# Reading an antibody interface with a DUF6894 protein

The target is a DUF6894 domain-containing protein from Hyphomicrobiales, possibly a single domain of it: MTHYFIDTFDGMLDVRDGIGAEFASYDRACAEARRAVRDMIRDYTDDGGSRPISVSVRNRDGKTVYALRLDLSESFDRDD

The starting binder is an antibody Fv: VH: QVQLVQSGAEVKKPGASVKVSCKASGYYFKYLKIHWVRQAPGQGLEWMGTINVLLGRANYAQKFQGRVSMTRDTSTSTVYMELSSLRYEDTAVYYCARPLIVRPHPNGKGIENALAYWGQGTLVTVSS VL: QSVLTQPASVSGSPGQSITISCTGTSSDIGDSDDVSWYQQHPGKAPKLMIYEVSKRPSGVSSRFSGSKSGNTASLTISGLQAEDEADYYCFSIDSNYQLVFGGGTKLTVL

The site spans the target's strands and loops around Asp10 to Phe23, with a helical face from Glu32 to Asp43. The heavy chain supplies most starting contacts, while light CDR-L3 reaches target Ile19 and a patch near His3. Residues are numbered sequentially along each chain.

Every structure and every change in binding here is a prediction, not a measurement. Each mutant is compared with the parent sequence, the best design up to that point.

## CDR-H2, its neighbors and the light-chain edge

How does heavy K33E/R57Q/N107Q with light L99N compare with the starting design?

Result: It is strongly disfavored by the calculation, and no reliable bound structure emerges. In the parent, heavy Lys33 and Arg57 form salt bridges with target Asp17 and Glu32, heavy Asn107 meets target Phe9, and light Leu99 lies against target Ile19. Removing two positive charges from an acidic site is a plausible cause.

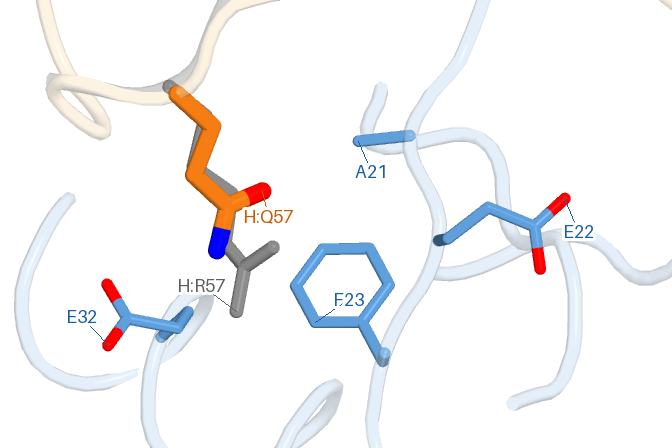
Heavy R57Q near target Glu22, Phe23 and Glu32, with the old side chain gray, the new one orange and target residues blue. Throughout, dashed lines are the polar contacts of just the one model drawn; a bond that most other predictions lack is treated as absent in the text.

What happens with heavy L32I and light L99D?

Result: The mutant scores far below the parent, again without a dependable pose. Heavy Leu32 only grazes target Leu13 and Val15, whereas light Leu99 rests against target Ile19. A carboxylate beside that hydrophobic side chain is probably costly, though the isoleucine may contribute.

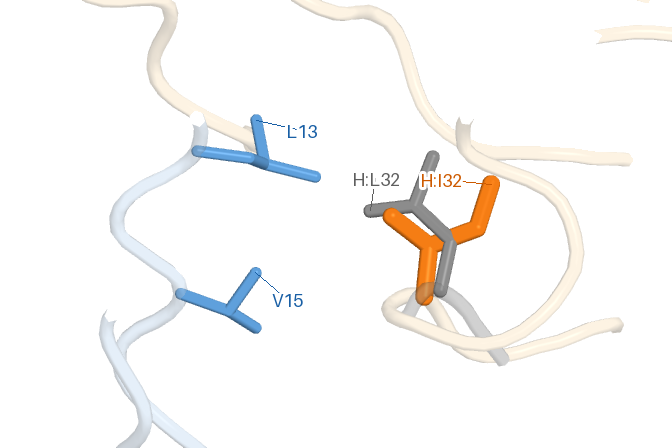
Heavy L32I beside target Leu13 and Val15.

What does heavy R57W/N59L do?

Result: It is predicted to bind more weakly. Heavy Arg57 pairs with target Glu32, leans on Phe23 and hydrogen-bonds to the Glu22 backbone; tryptophan trades all this for contact with Gly20 and Ala21. Heavy Leu59 loses the asparagine's bond to the target Gly20 backbone and hardly reaches Ile19. Added hydrophobic surface seems not to repay these losses.

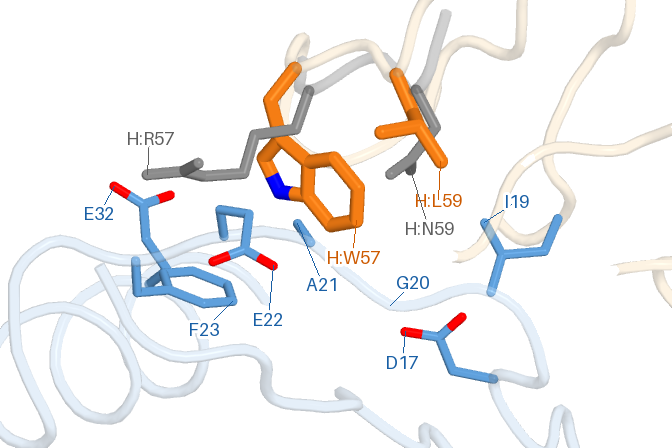
Heavy R57W/N59L with target Ile19, Gly20, Ala21, Phe23 and Glu32.

How does heavy L54T/R57L with light Y97N fare?

Result: Predicted binding is much weaker, and the binder cannot be placed with confidence. The parent's heavy Leu54 covers target Ala36 and Met40, and light Tyr97 covers target His3, Phe5 and Arg60. Both become smaller and polar while heavy position 57 loses its charge, so the damage may be spread across three patches.

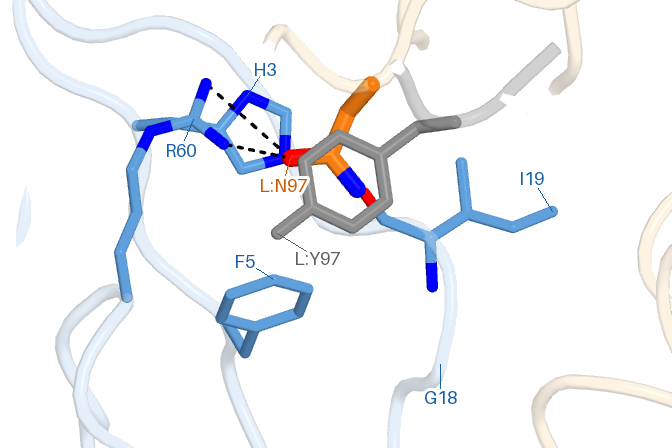
Light Y97N near target His3, Phe5 and Arg60.

What is the effect of heavy Y28F/L54F?

Result: The calculation disfavors it. Heavy Phe28 still meets target Leu13, and heavy Phe54 still meets target Ala36 and Met40. Elsewhere, heavy Asn107 leaves target Phe9 and heavy Lys30 settles against target Asp43. These modest changes do not clearly explain the decline.

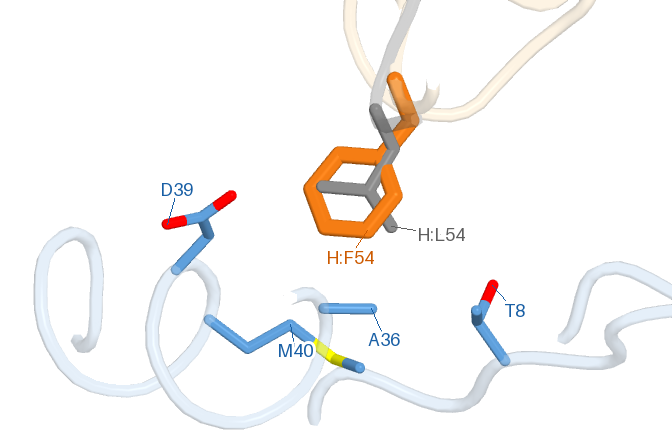
Heavy L54F by target Ala36 and Met40.

Where does heavy N107G with light L99N stand?

Result: It scores below the parent. Heavy Gly107 exchanges the asparagine's contact with target Phe9 for a backbone hydrogen bond to Met12. Light Asn99 only brushes target Ile19, and this loss of hydrophobic cover is a likely cost, although neither substitution is tested alone.

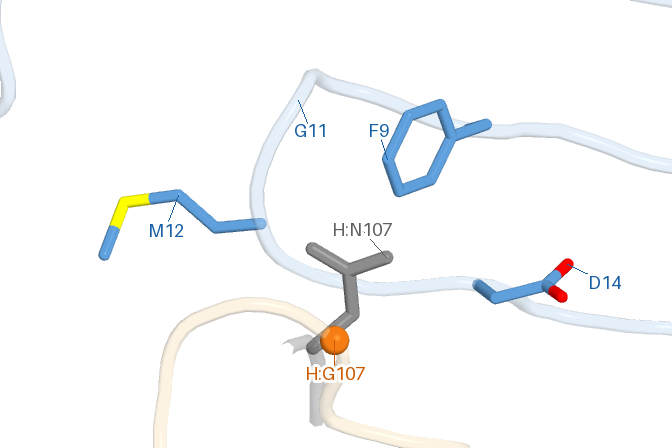
Heavy N107G near target Phe9, Met12 and Asp14.

What follows from heavy Y28I/L54I/R57H?

Result: Weaker binding is predicted. Heavy Ile28 keeps target Leu13, while heavy Ile54 keeps Ala36, loses Met40 and gains a backbone bond to Arg35. Heavy His57 touches target Ala21, Phe23 and Glu32 but makes neither of the arginine's polar links. Heavy Tyr27 also loses its bond to target Asp10, so lost polar contacts may be responsible.

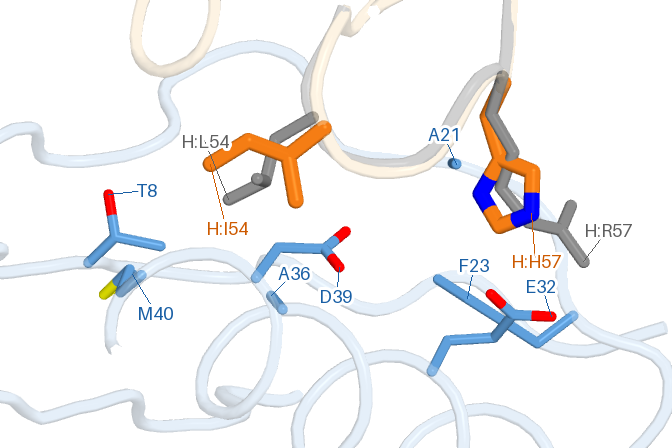
Heavy R57H and L54I with target Phe23, Glu32, Ala36 and Met40.

How does heavy Y27P/L32F/R57S with light I93L compare?

Result: It falls far below the parent in the calculation. The pose shifts: heavy Pro27 cannot replace the tyrosine's bond to target Asp10, and heavy Phe32 finds no stable contact. Heavy Ser57 only skims target Ala21, and light Leu93 slips from target Ile19 toward Gly18. Heavy Gly108 loses its backbone bond to target Asp14, suggesting a disturbance well beyond the substituted positions.

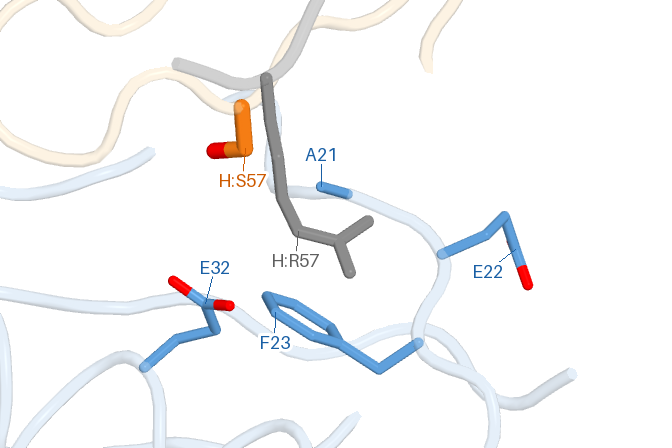
Heavy R57S with target Ala21, Glu22, Phe23 and Glu32.

## Around target Asp17 and the Asp10 loop

What does heavy K33E/G110A do?

Result: It is predicted to bind much more weakly. Heavy position 33 goes from a salt bridge with target Asp17 to a like charge beside it, and gives up Ile19. Heavy Ala110 lacks the glycine's backbone bond to target Asp14, and heavy Tyr27 and Tyr28 lose their contacts too. Charge repulsion is a likely contributor.

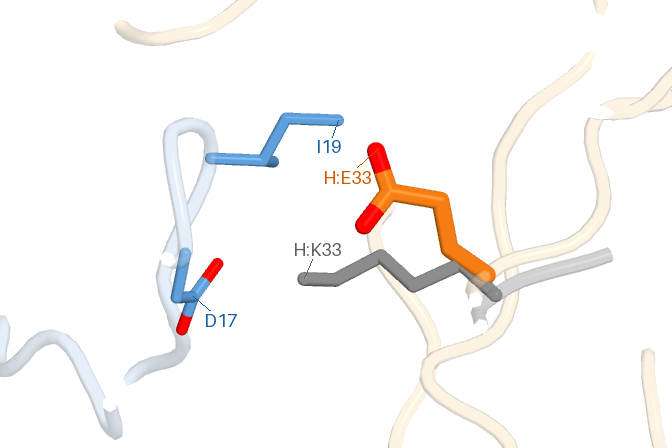
Heavy K33E beside target Asp17 and Ile19.

How does heavy L55F/E112L fare?

Result: The calculation strongly disfavors it. Heavy Phe55 adds target Ala36 to the leucine's contacts with Ile6 and Glu32. Heavy Leu112 removes a negative charge near target Asp17 but loses Val15. Meanwhile heavy Lys33 loses its salt bridge and its Ile19 contact, and heavy Leu54 leaves target Met40, so local gains seem outweighed by disruption nearby.

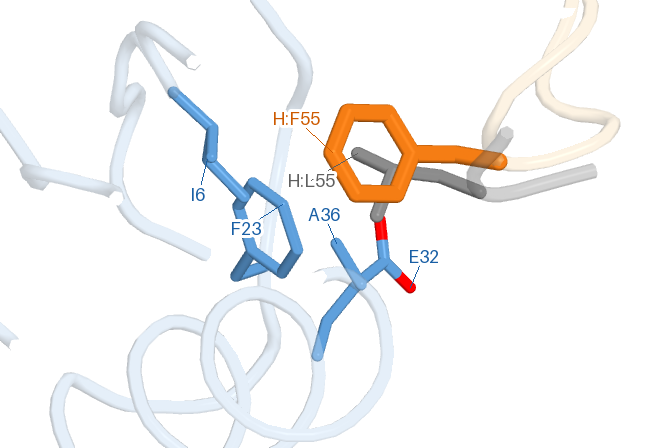
Heavy L55F among target Ile6, Phe23, Glu32 and Ala36.

What happens with heavy K33H/H105G?

Result: It is predicted to bind more tightly and becomes the parent sequence. Heavy His33 keeps target Ile19 without the lysine's salt bridge to Asp17, so that bridge appears dispensable. Heavy His105 has no lasting target contact, and glycine there just grazes Met12. The contacts do not explain the gain, which could come from either substitution.

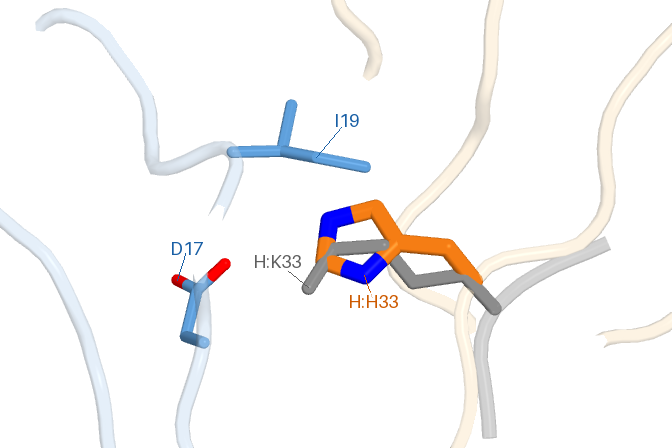
Heavy K33H beside target Asp17 and Ile19.

How does heavy Y28F/Y31R/L32W/G105R compare with this parent?

Result: It scores far lower. Heavy Arg31 keeps the tyrosine's contacts with target Asp10, Leu13 and Met40, adding a salt bridge to Asp10 and bonds to Thr8 and the Leu13 backbone. Heavy Trp32 keeps target Val15, but heavy Phe28 loosens from Leu13 and heavy Arg105 finds no partner. Heavy His33 and Ile101 lose target Ile19 and Leu13, respectively, which may outweigh the new polar bonds.

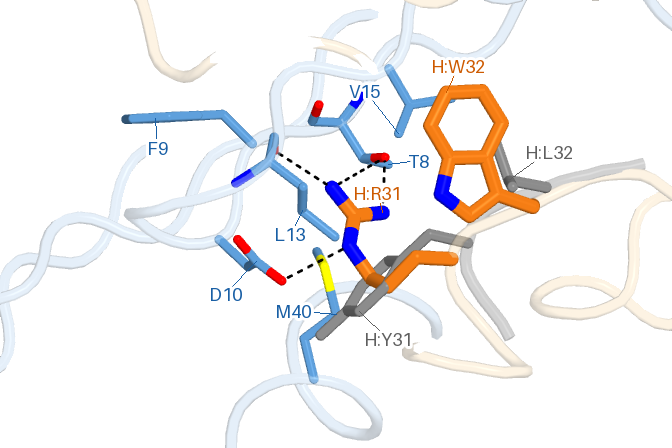
Heavy Y31R/L32W with target Thr8, Asp10, Leu13, Val15 and Met40.

What is the effect of heavy K30I/R57Y/G108Y/E112Q?

Result: Predicted binding is essentially unchanged, and the parent stays. Heavy Ile30 and Tyr57 remain against target Asp43 and Glu32 but lose their salt bridges and their hydrogen bonds to target backbone. Heavy Tyr108 keeps its backbone bonds and adds packing with target Met12 and Leu13, while heavy Gln112 removes the like charge near Asp17. Gains and losses may cancel, so neither bridge looks indispensable.

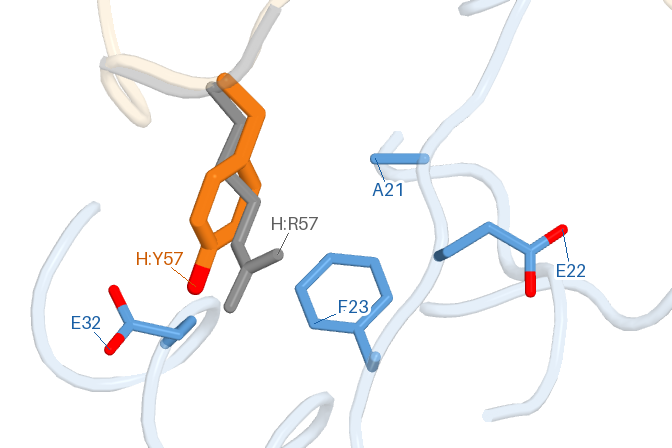
Heavy R57Y with target Ala21, Glu22, Phe23 and Glu32.

## CDR-H3, CDR-H2 and the target strands

What does heavy R57K/N107G/K109I/G110E do?

Result: It is favored by the calculation, and all four substitutions enter the parent sequence. Heavy Lys57 preserves the arginine's links to target Glu32 and the Glu22 backbone, and the backbone bond at heavy position 107 moves from target Met12 to Asp14.

Heavy positions 109 and 110 hardly engage the previous parent's target. Now Ile109 lies against target Leu13 and Val15 and bonds backbone to backbone with Asp14 and Arg16, while heavy Glu110 forms a salt bridge with Arg16. This strand-like pairing plausibly drives the gain, though no substitution is isolated.

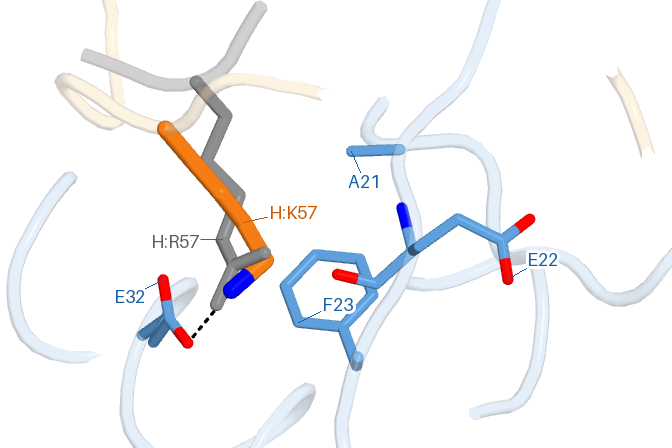
Heavy R57K with target Ala21, Glu22, Phe23 and Glu32.

Where does heavy N52F/A58T/E112K stand?

Result: It scores above the parent and is carried forward. Heavy Asn52 only brushes target Asp17, whereas phenylalanine reaches the hydrophobic Ile6. Heavy position 58 stays out of steady contact, and heavy position 112 still just grazes target Ile19. New hydrophobic packing and a more positive charge facing an acidic site could both help.

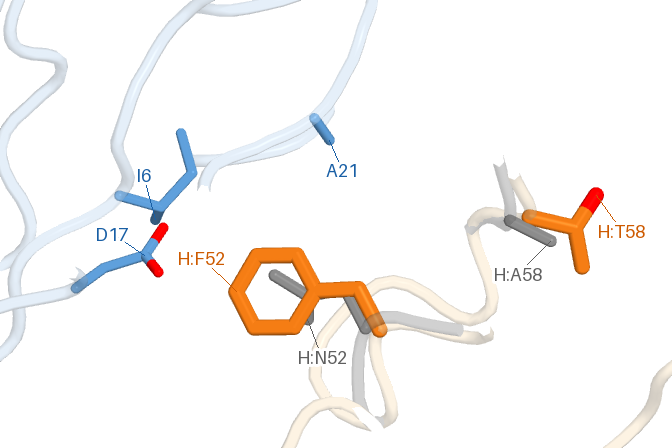
Heavy N52F/A58T near target Ile6, Asp17 and Ala21.

How does heavy F52Y/L54I/I109R/E110Q fare?

Result: The mutant is predicted to bind more weakly. Heavy Tyr52 adds a bond to the target Ile6 backbone, heavy Ile54 adds Met40, and heavy Arg109 retains the isoleucine's contacts. Heavy Gln110, however, loses the salt bridge to target Arg16. That loss may matter, as may putting a charge against hydrophobic Leu13 and Val15.

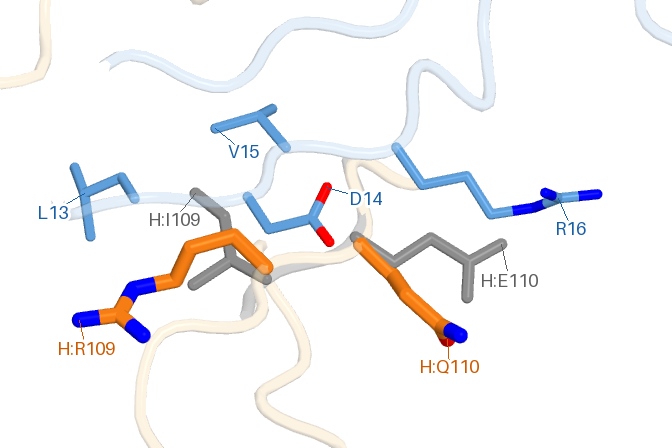
Heavy I109R/E110Q along target Leu13, Asp14, Val15 and Arg16.

What follows from heavy G107A/G108A/E110F?

Result: It is heavily disfavored by the calculation. The backbone bond to target Asp14 passes from heavy position 107 to 108, and heavy Phe110 leaves target Arg16 for Val15. The lost salt bridge is one likely cost; the alanines may also restrict a loop shape that glycine allows.

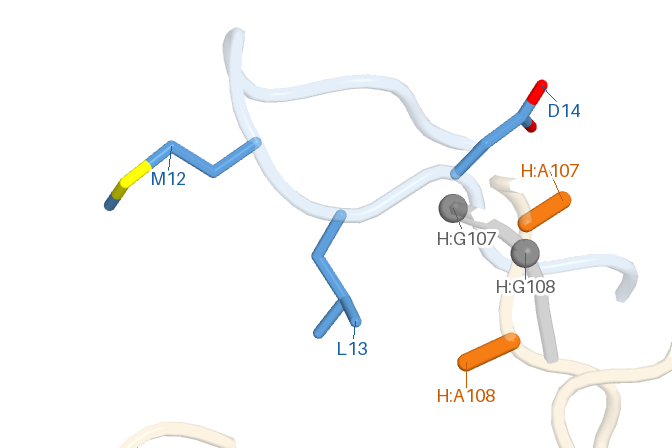
Heavy G107A/G108A near target Met12, Leu13 and Asp14.

What happens with heavy Y31D/L54V/P99V/E110D?

Result: Much weaker binding is predicted. Heavy Asp31 hydrogen-bonds to target Thr8 instead of Asp10, bringing a negative charge into an acidic region. Heavy Val54 scarcely reaches target Ala36, while heavy Val99 keeps the proline's contact with Ile19. Heavy Asp110 touches target Arg16 without a salt bridge, perhaps because it is shorter than glutamate.

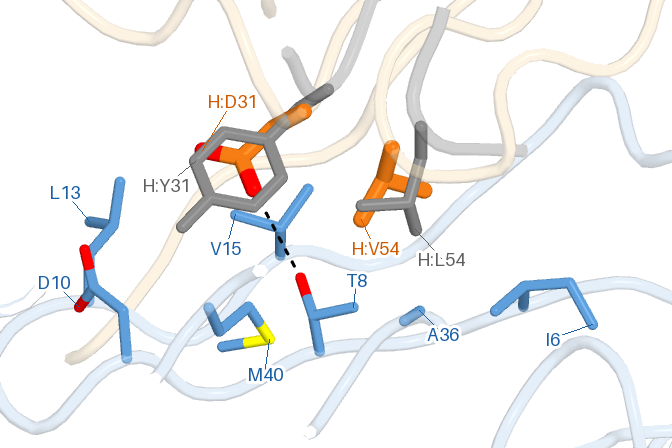
Heavy Y31D/L54V with target Thr8, Asp10, Val15 and Ala36.

## The whole interface

The best design carries heavy K33H/N52F/R57K/A58T/H105G/N107G/K109I/G110E/E112K and an unchanged light chain. It scores far above the start, with a confidently predicted interface.

Its sequence is: VH: QVQLVQSGAEVKKPGASVKVSCKASGYYFKYLHIHWVRQAPGQGLEWMGTIFVLLGKTNYAQKFQGRVSMTRDTSTSTVYMELSSLRYEDTAVYYCARPLIVRPGPGGIEIKNALAYWGQGTLVTVSS VL: QSVLTQPASVSGSPGQSITISCTGTSSDIGDSDDVSWYQQHPGKAPKLMIYEVSKRPSGVSSRFSGSKSGNTASLTISGLQAEDEADYYCFSIDSNYQLVFGGGTKLTVL

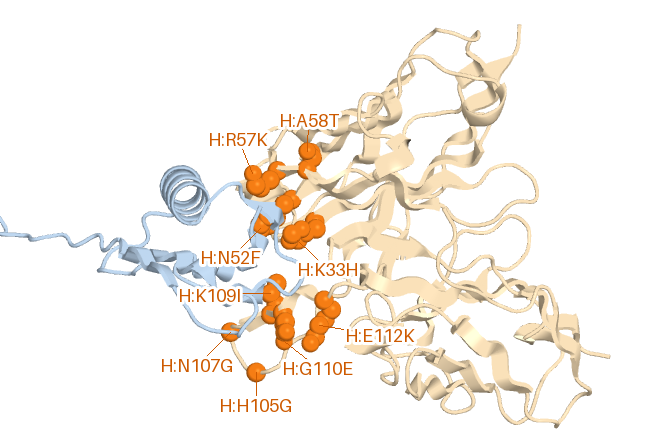
The final complex, with the target pale blue, the binder pale orange and side chains that differ from the start as orange spheres.

Because substitutions come in groups, preferences at individual positions are inferences. The predictions favor a CDR-H3 backbone paired with target Asp14, Arg16 and Gly18 through heavy Gly107, Ile109 and Ile111. The isoleucines cover target Leu13, Val15 and Ile19, and heavy Glu110 supplies a carboxylate long enough to pair with Arg16.

Around this core, they favor heavy Tyr27 and Tyr31 bonding to target Asp10, heavy Tyr28 on Leu13, and heavy His33 covering Ile19 and bonding to Asp17. Lysines at heavy 30 and 57 suit target Asp43 and Glu32. Hydrophobic heavy Phe52, Leu54 and Leu55 suit target Ile6, Ala36 and Phe23, respectively, with light Tyr97 against target His3.

The mutants disfavored by the calculation suggest avoiding acidic residues at heavy 31 and 33, polar replacements for light Leu99, changes to heavy Leu54, and substitutions that break the salt bridge to target Arg16.